Sequence variants of a minibinder against a Corynebacterium DUF488 protein

The target is a DUF488 domain-containing protein from Corynebacterium, and the sequence used may be one domain of it. Its binding site combines a helical surface, where hydrophobic side chains are flanked by acidic ones, with an adjoining loop.

Target sequence: MSDMKLFTVGYSKKSAEEFFDLLRDNGVKRVVDIRRHNTNQLAGFTKQDDLAWFLDVIVGIDYEHVLELAPSEELMHAYRKEGLPFDEFAEKLRKQFDDRKMPTKATFDCAALLCSEADPSTCHRLVAAEYLAEKWSGVEVIHL

Starting 64-residue minibinder: QKTEKEIQEYLDSIFDFLSFVIDRYGVDIMIKALKRLYKNAEEKIKEGALKTFMEIYDSWLRRQ

A model of the two together, with the target as the first chain:
């Protein structure tokens, strides 16, 4: 049926144990970080360079930062600060994706799209996962 | 300008993470993790991070 699994995951409201166990237990081979801003000191172990090292050392999982799947600054601001409804945000974000050169399908095989939110339903990772699953055949999306 | 609440939330998260690392993977990997977190930490966070480490390490030693 499906030829590849595409996961999503958020780190909010999860212990480190829960977060790393979810990735390992589901066979995730790569975390694809789709956060536009991931270098803030307060991100803790999810700060970009530290997270890449921790994933490698702790669970042997690869890391890649894919800005092509992040909303622009202006779109993030409209959604977070100006009350843009999620459906309109999603429509605008898909148009941004259309104008960008995406990584190949291989990048996303057994990958987990990472953002901060606990619930995918209001997170851009939902839009990104659905966009990729429409772009390629045989993709099963699994929200962790 | 980070607030005291934001710093404490960060330190609580670091405590959770380093506790997980030392219990599951041992002290050598936890020290490496701490070095990365400390190296990149802002100065006002560094003291809290070291205190957090010492509490975790002391607790771990007592459980051995």
């Amino acid at each position: 049926m499906s030829d590849m699994k595409l996961f999503t995951v958020g780190y909010s409201k999860k212990s480190a144990e829960e977060f790393f166990d979810l990735l390992r237990d589901n066979g995730v081979k790569r975390v694809v970080d789709i956060r536009r801003h991931n270098t803030n000191q307060l991100a803790g172990f999810t700060k970009q360079d530290d997270l890449a090292w921790f994933l490698d050392v702790i669970v042997g999982i690869d890391y890649e930062h894919v800005l092509e799947l992040a909303p622009s600054e202006e779109l993030m601001h409209a959604y977070r600060k100006e009350g843009l409804p999620f459906d309109e945000f999603a429509e605008k974000l898909r148009k941004q994706f259309d104008d960008r050169k995406m990584p190949t399908k291989a990048t996303f095989d057994c990958a987990a799209l990472l953002c901060s939110e606990a619930d995918p339903s209001t997170c851009h990772r939902l839009v990104a996962a659905e966009y990729l699953a429409e772009k390629w055949s045989g993709v099963e999306v699994i929200h962790l | 300008q980070k607030t005291e609440k934001e710093i404490q939330e960060y330190l609580d998260s670091i405590f959770d993470f380093l506790s997980f690392v030392i219990d599951r993977y041992g002290v050598d990997i936890m020290i490496k993790a701490l070095k990365r977190l400390y190296k990149n930490a802002e100065e006002k966070i560094k003291e809290g991070a070291l205190k957090t480490f010492m509490e975790i390490y002391d607790s771990w030693l007592r459980r051995q």

The helical part of the site includes target Phe20, Asp50, Trp53, Phe54 and Ile58, and the loop part runs from target Thr39 to Lys47. The binder meets it mainly through the first two of its three helices. All structures and changes in binding described here come from a computational model rather than from experiment. Each step mutates the running best, initially the starting design, and is compared with it.

Step 1 is E6Y+A33L+N40Q. Binder Glu6 rests against target Leu42, while in helix 2 Ala33 touches target Phe54 and Asn40 hydrogen-bonds to target Asp50. Computed binding goes down sharply, and the variant has no reliable placement on the target. All three side chains grow, so crowding is plausible, but this step cannot separate their effects.

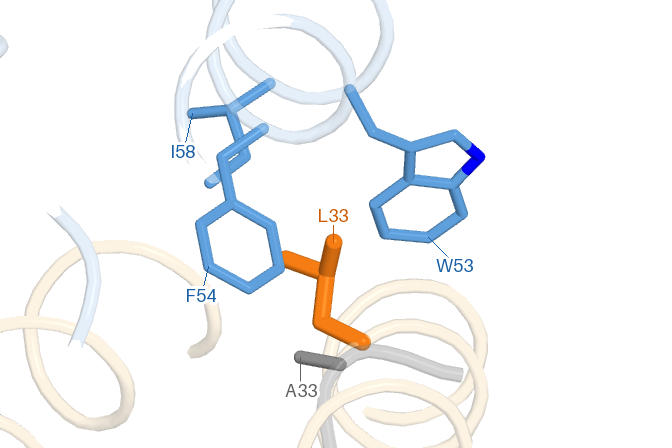
A33L laid onto the earlier design's pose, with the old side chain in gray, the new one in orange and target Trp53, Phe54 and Ile58 in blue. Each close-up shows one of several predicted models, with close polar atoms joined by dashes; the text goes by what most predictions agree on, which may be fewer bonds.

Step 2 combines F20M+R24L+R36H. Binder Phe20 covers target Ala16, Glu17 and Phe20, and binder Arg24 forms salt bridges with target Glu17 and Asp21. Binder Arg36 pairs with target Asp50, hydrogen-bonds to the Asp49 backbone and lies against Trp53 and Phe54. The modelled interface deteriorates severely, leaving no trustworthy pose. Losing salt bridges on both helices along with an aromatic contact may be responsible.

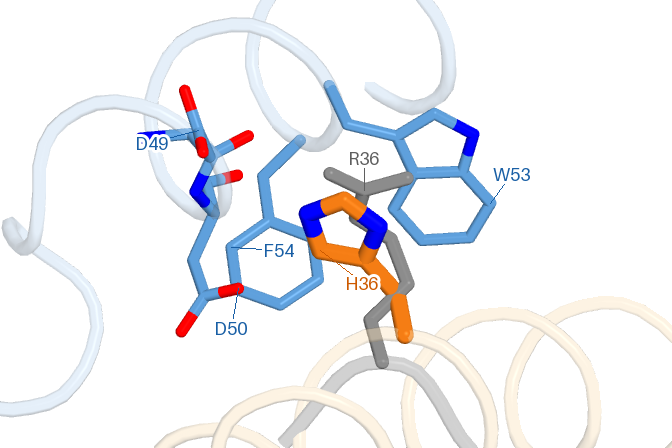
R36H with target Asp49, Asp50, Trp53 and Phe54.

Step 3, L37I, alters a helix 2 leucine that contacts target Phe54. The mutation is predicted to be harmless but brings no advantage, and is not kept. Ile37 still meets Phe54, suggesting that either hydrophobic shape serves. Elsewhere, contacts gained with target Ala43 and Gly44 accompany others lost with Gln41 and Leu42.

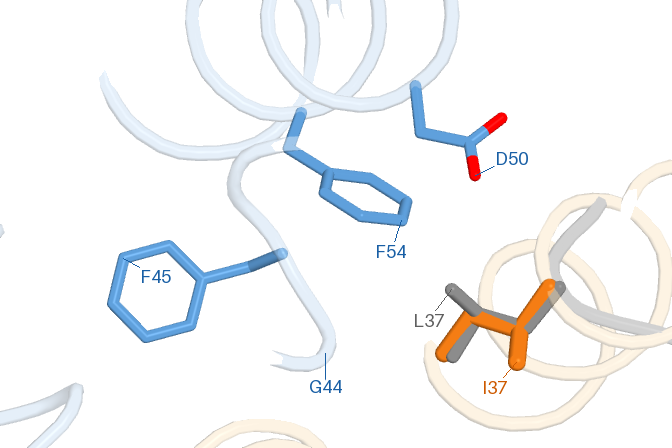
L37I among target Gly44, Phe45, Asp50 and Phe54.

In step 4, S13Y replaces a helix 1 serine that only grazes target Phe45. The variant comes out behind in the prediction and cannot be placed with confidence. There is probably too little room for an aromatic ring so near the target loop.

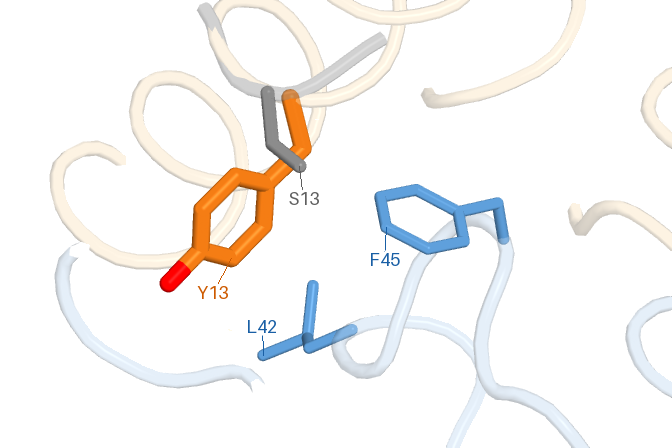
S13Y beside target Leu42 and Phe45.

Step 5 is R36Q, at the binder arginine that spans target Asp49, Asp50, Trp53 and Phe54. Computed binding goes up, and this variant becomes the running best. Gln36 gives up the salt bridge and the Asp49 backbone bond, but hydrogen-bonds to Asp50 and still lies against both aromatic rings. The backbones of binder Asn40 and Glu42 gain hydrogen bonds to target Lys47 and Gln41, respectively. A more compact polar side chain may let helix 2 settle better, and positive charge appears unnecessary here.

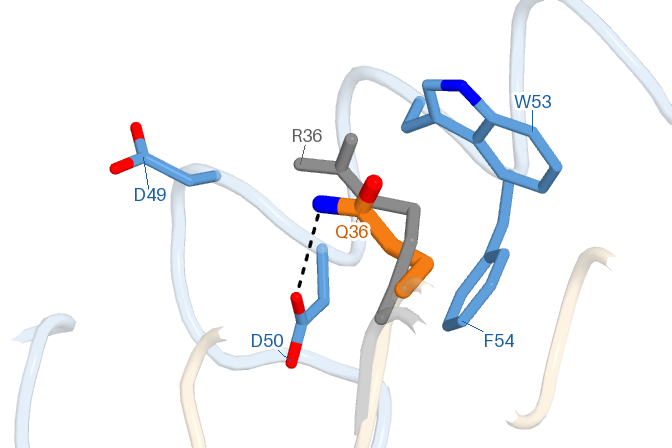
R36Q with target Asp49, Asp50, Trp53 and Phe54.

Step 6, Y25E, changes the helix 1 tyrosine that leans on target Ile58. The variant is far inferior by the score, and its bound arrangement is uncertain. The likely cost is exchanging a broad ring for a carboxylate beside a nonpolar patch.

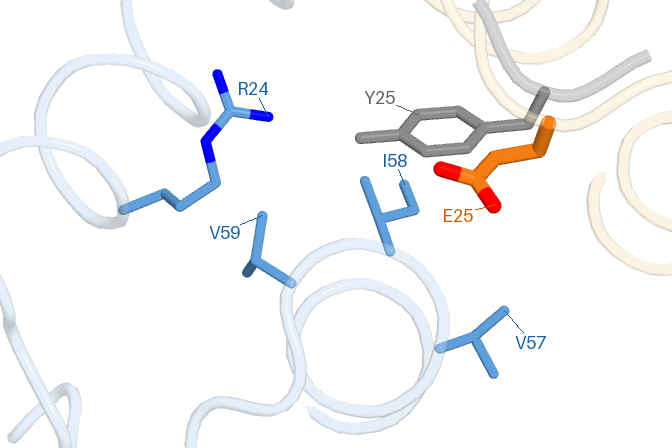
Y25E near target Arg24, Val57, Ile58 and Val59.

Step 7 makes K2R+Y25I+S59E. Binder Lys2 touches target Gln41 and Leu42, Tyr25 touches target Ile58, and Ser59 in helix 3 has no lasting target contact. The set is predicted to be harmful. Arg2 hydrogen-bonds to target Asn40 and stays on Leu42, Ile25 still reaches target Ile58, and Glu59 remains unengaged. These contacts do not readily explain the decline.

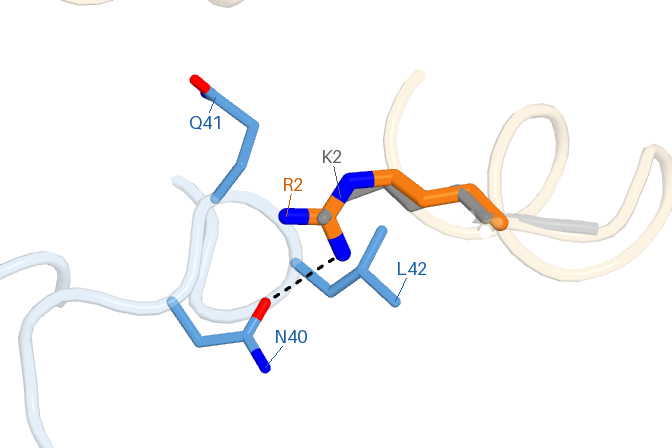
K2R beside target Asn40, Gln41 and Leu42.

Step 8 is D16H+R24D+I45Q. Binder Asp16 touches target Ser15 and hydrogen-bonds to the Ala16 backbone, binder Arg24 pairs with target Glu17 and Asp21, and binder Ile45 contacts target Gln41. Computed binding goes down steeply, with no dependable pose. Asp24 would face two acidic residues, making repulsion a reasonable suspect, although the other mutations may contribute.

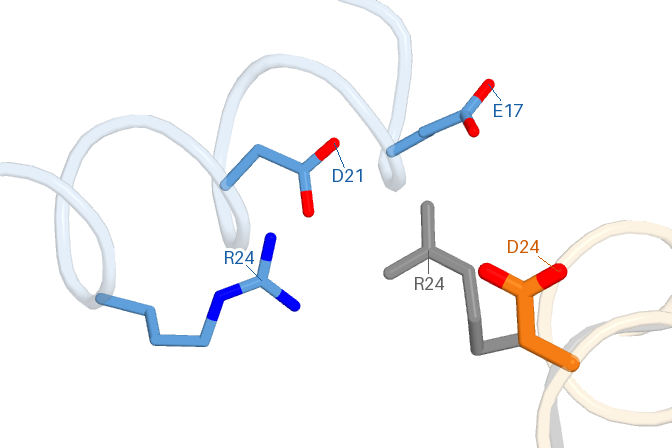
R24D laid onto the earlier design's pose, with target Glu17, Asp21 and Arg24.

In step 9, Q36N shortens the binder glutamine that bonds to target Asp50 and lies along Trp53 and Phe54. The variant comes out far behind in the prediction, and no convincing complex forms. Asparagine offers the same amide with one methylene fewer, so the position probably needs the reach that glutamine and arginine both provide.

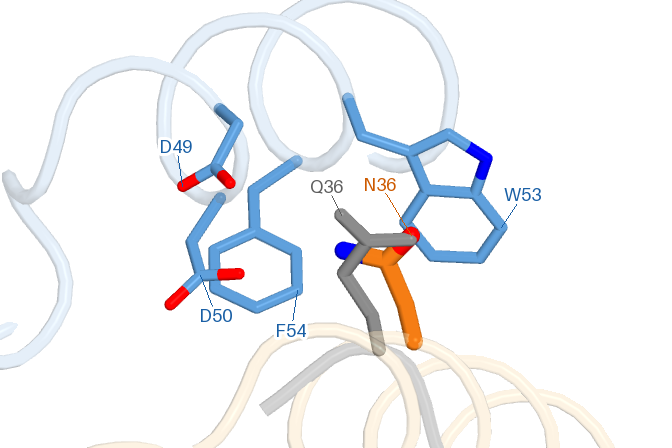
Q36N with target Asp49, Asp50, Trp53 and Phe54.

Step 10, I14Y, concerns a helix 1 isoleucine seated against target Gly44. The modelled interface deteriorates. Tyr14 still touches Gly44, and binder Tyr10 regains a contact with target Leu42, so the contacts give no clear cause. The ring may simply fit the loop backbone less comfortably.

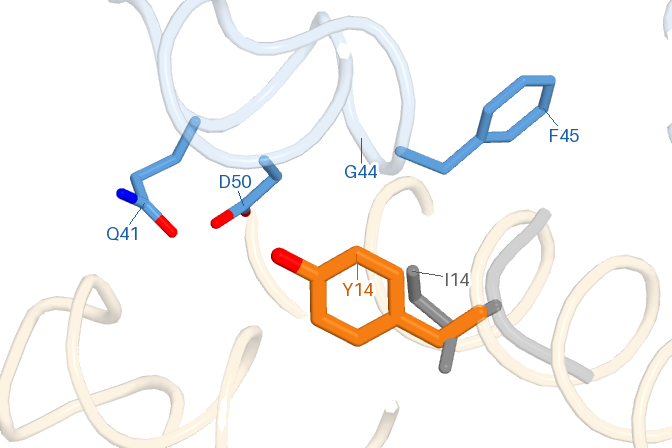
I14Y among target Gln41, Gly44, Phe45 and Asp50.

Step 11 introduces A41V in the binder loop after helix 2, where alanine just brushes target Gln41 and Lys47. It is predicted to be very harmful. Val41 makes no stable target contact, hydrogen bonds from binder Tyr10 to target Gln41 and from the binder Asn40 backbone to target Lys47 disappear, and binder Glu6 leaves target Leu42. A branched side chain may distort this turn and displace its neighbours.

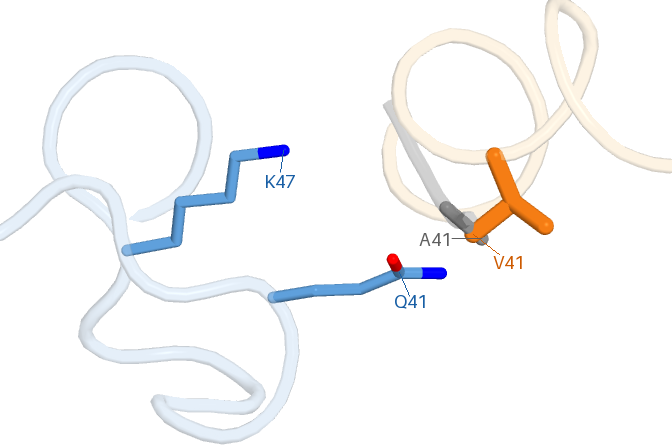
A41V near target Gln41 and Lys47.

Step 12 is F20I+R24H+Q36H. It changes the binder ring over target Ala16, Glu17 and Phe20, the arginine paired with target Glu17 and Asp21, and the glutamine bonded to target Asp50. By the score the variant is greatly inferior, and its position on the target is unresolved. As in step 2, disturbing both helices at once may remove too much, but no single mutation can be blamed.

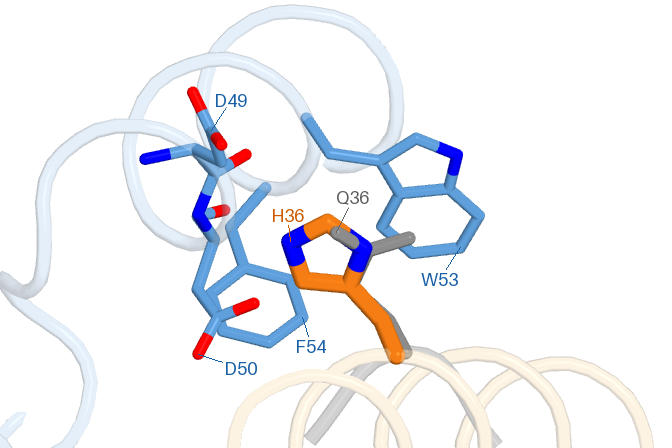
Q36H laid onto the earlier design's pose, with target Asp49, Asp50, Trp53 and Phe54.

Step 13 applies R24L+Y25A+E42G. Binder Arg24 supplies the salt bridges to target Glu17 and Asp21, Tyr25 covers target Ile58, and Glu42 touches target Gln41 and bonds to it through its own backbone. Computed binding goes down by a wide margin, without a credible pose. Lost charge pairing, lost packing and a more flexible binder loop could each play a part.

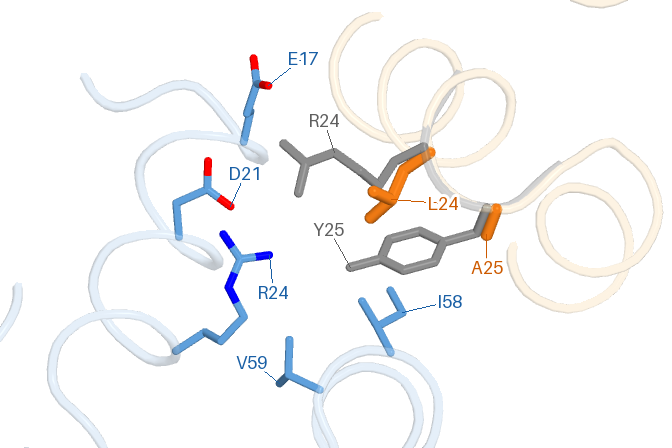
R24L and Y25A laid onto the earlier design's pose, with target Glu17, Asp21, Arg24, Ile58 and Val59.

Step 14 takes A33L alone. In the running best, this alanine makes only glancing contact with target Trp53 and Phe54. The modelled interface deteriorates markedly, even though Leu33 reaches target Trp53, Phe54, Val57 and Ile58, and binder Gln36 adds a hydrogen bond to the target Asp49 backbone. The added contacts do not account for the result. One possibility is that leucine strains the close approach of the helices that alanine permits.

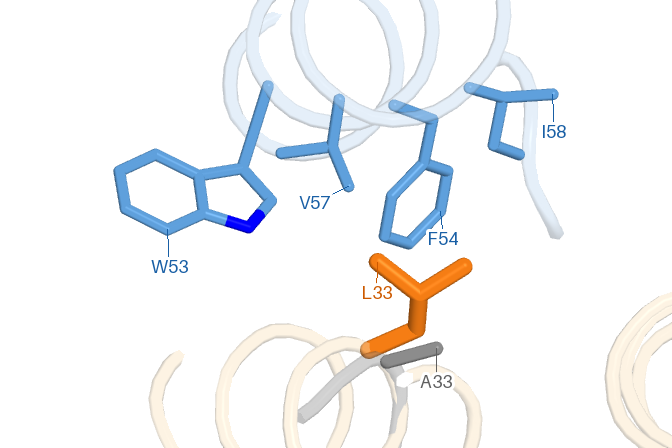
A33L with target Trp53, Phe54, Val57 and Ile58.

In step 15, Y10E replaces a helix 1 tyrosine that hydrogen-bonds to target Gln41 and lies against it and Gly44. The variant comes out far ahead in the prediction and becomes the running best. Glu10 forms a salt bridge with target Lys47 and touches Leu42. Binder Lys2 gains a hydrogen bond to target Asn40 and binder Glu9 meets target Leu42, while binder Glu42 and Ile45 lose interactions with target Gln41. The new charge pair probably outweighs what is given up at Gln41.

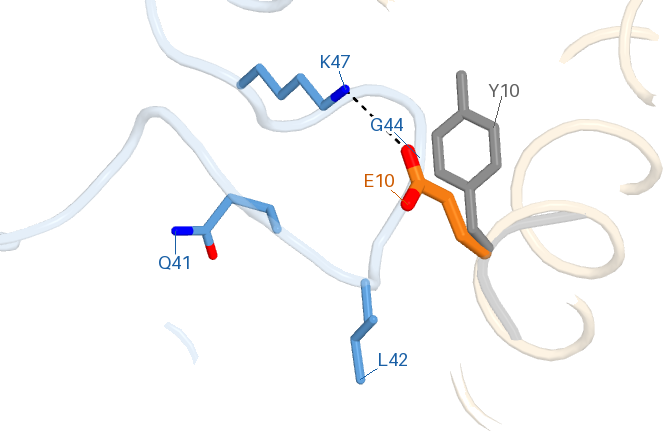
Y10E among target Gln41, Leu42, Gly44 and Lys47.

Step 16 is E9I+K44E+I56V. Binder Glu9 touches target Leu42, whereas Lys44 and Ile56 in helix 3 have no persistent target contact. The combination is predicted to be helpful and is carried forward. Ile9 rests on target Leu42, which binder Lys2 now leaves, and Glu44 and Val56 stay off the interface. Binder Glu42 gains a salt bridge with target Lys47. A nonpolar partner for Leu42 and the extra charge pair may both help, but no mutation is tested separately.

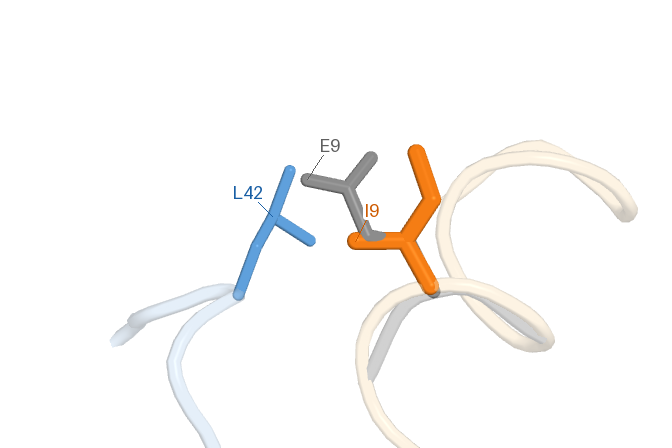
E9I beside target Leu42.

The best design overall is that of step 16, which carries E9I+Y10E+R36Q+K44E+I56V and is far superior to the start by the score.

Its sequence is: QKTEKEIQIELDSIFDFLSFVIDRYGVDIMIKALKQLYKNAEEEIKEGALKTFMEVYDSWLRRQ

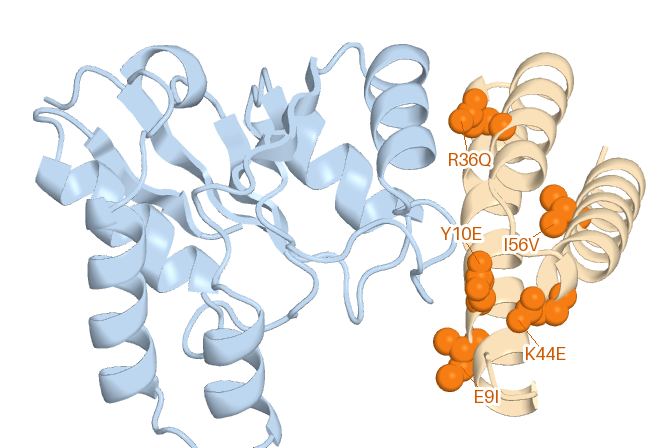
The whole final complex, with the target in pale blue, the binder in pale orange and side chains that differ from the start as orange spheres.

At the target loop, the predictions favor glutamate at binder position 10 to pair with target Lys47, joined in the best design by binder Glu42 and by Ile9 against target Leu42. At binder position 36 they favor glutamine, which is long enough to bond to target Asp50 while lying along Trp53 and Phe54. The modelled hydrophobic contact rests on binder Phe17, which is never varied and touches target Ala16, Phe20, Phe45, Phe54 and Ile58, together with binder Phe20, Tyr25 and either leucine or isoleucine at 37. Binder Asp16, Arg24 and Asn40 provide polar contacts that appear worth retaining, although they, like binder Phe20, are changed only in combinations.

The predictions also favor keeping binder positions 13, 33 and 41 small, and avoiding tyrosine at 14, glutamate at 25 and asparagine at 36. Against this target, matching charge and side-chain length appears to count for more than adding bulk or contacts.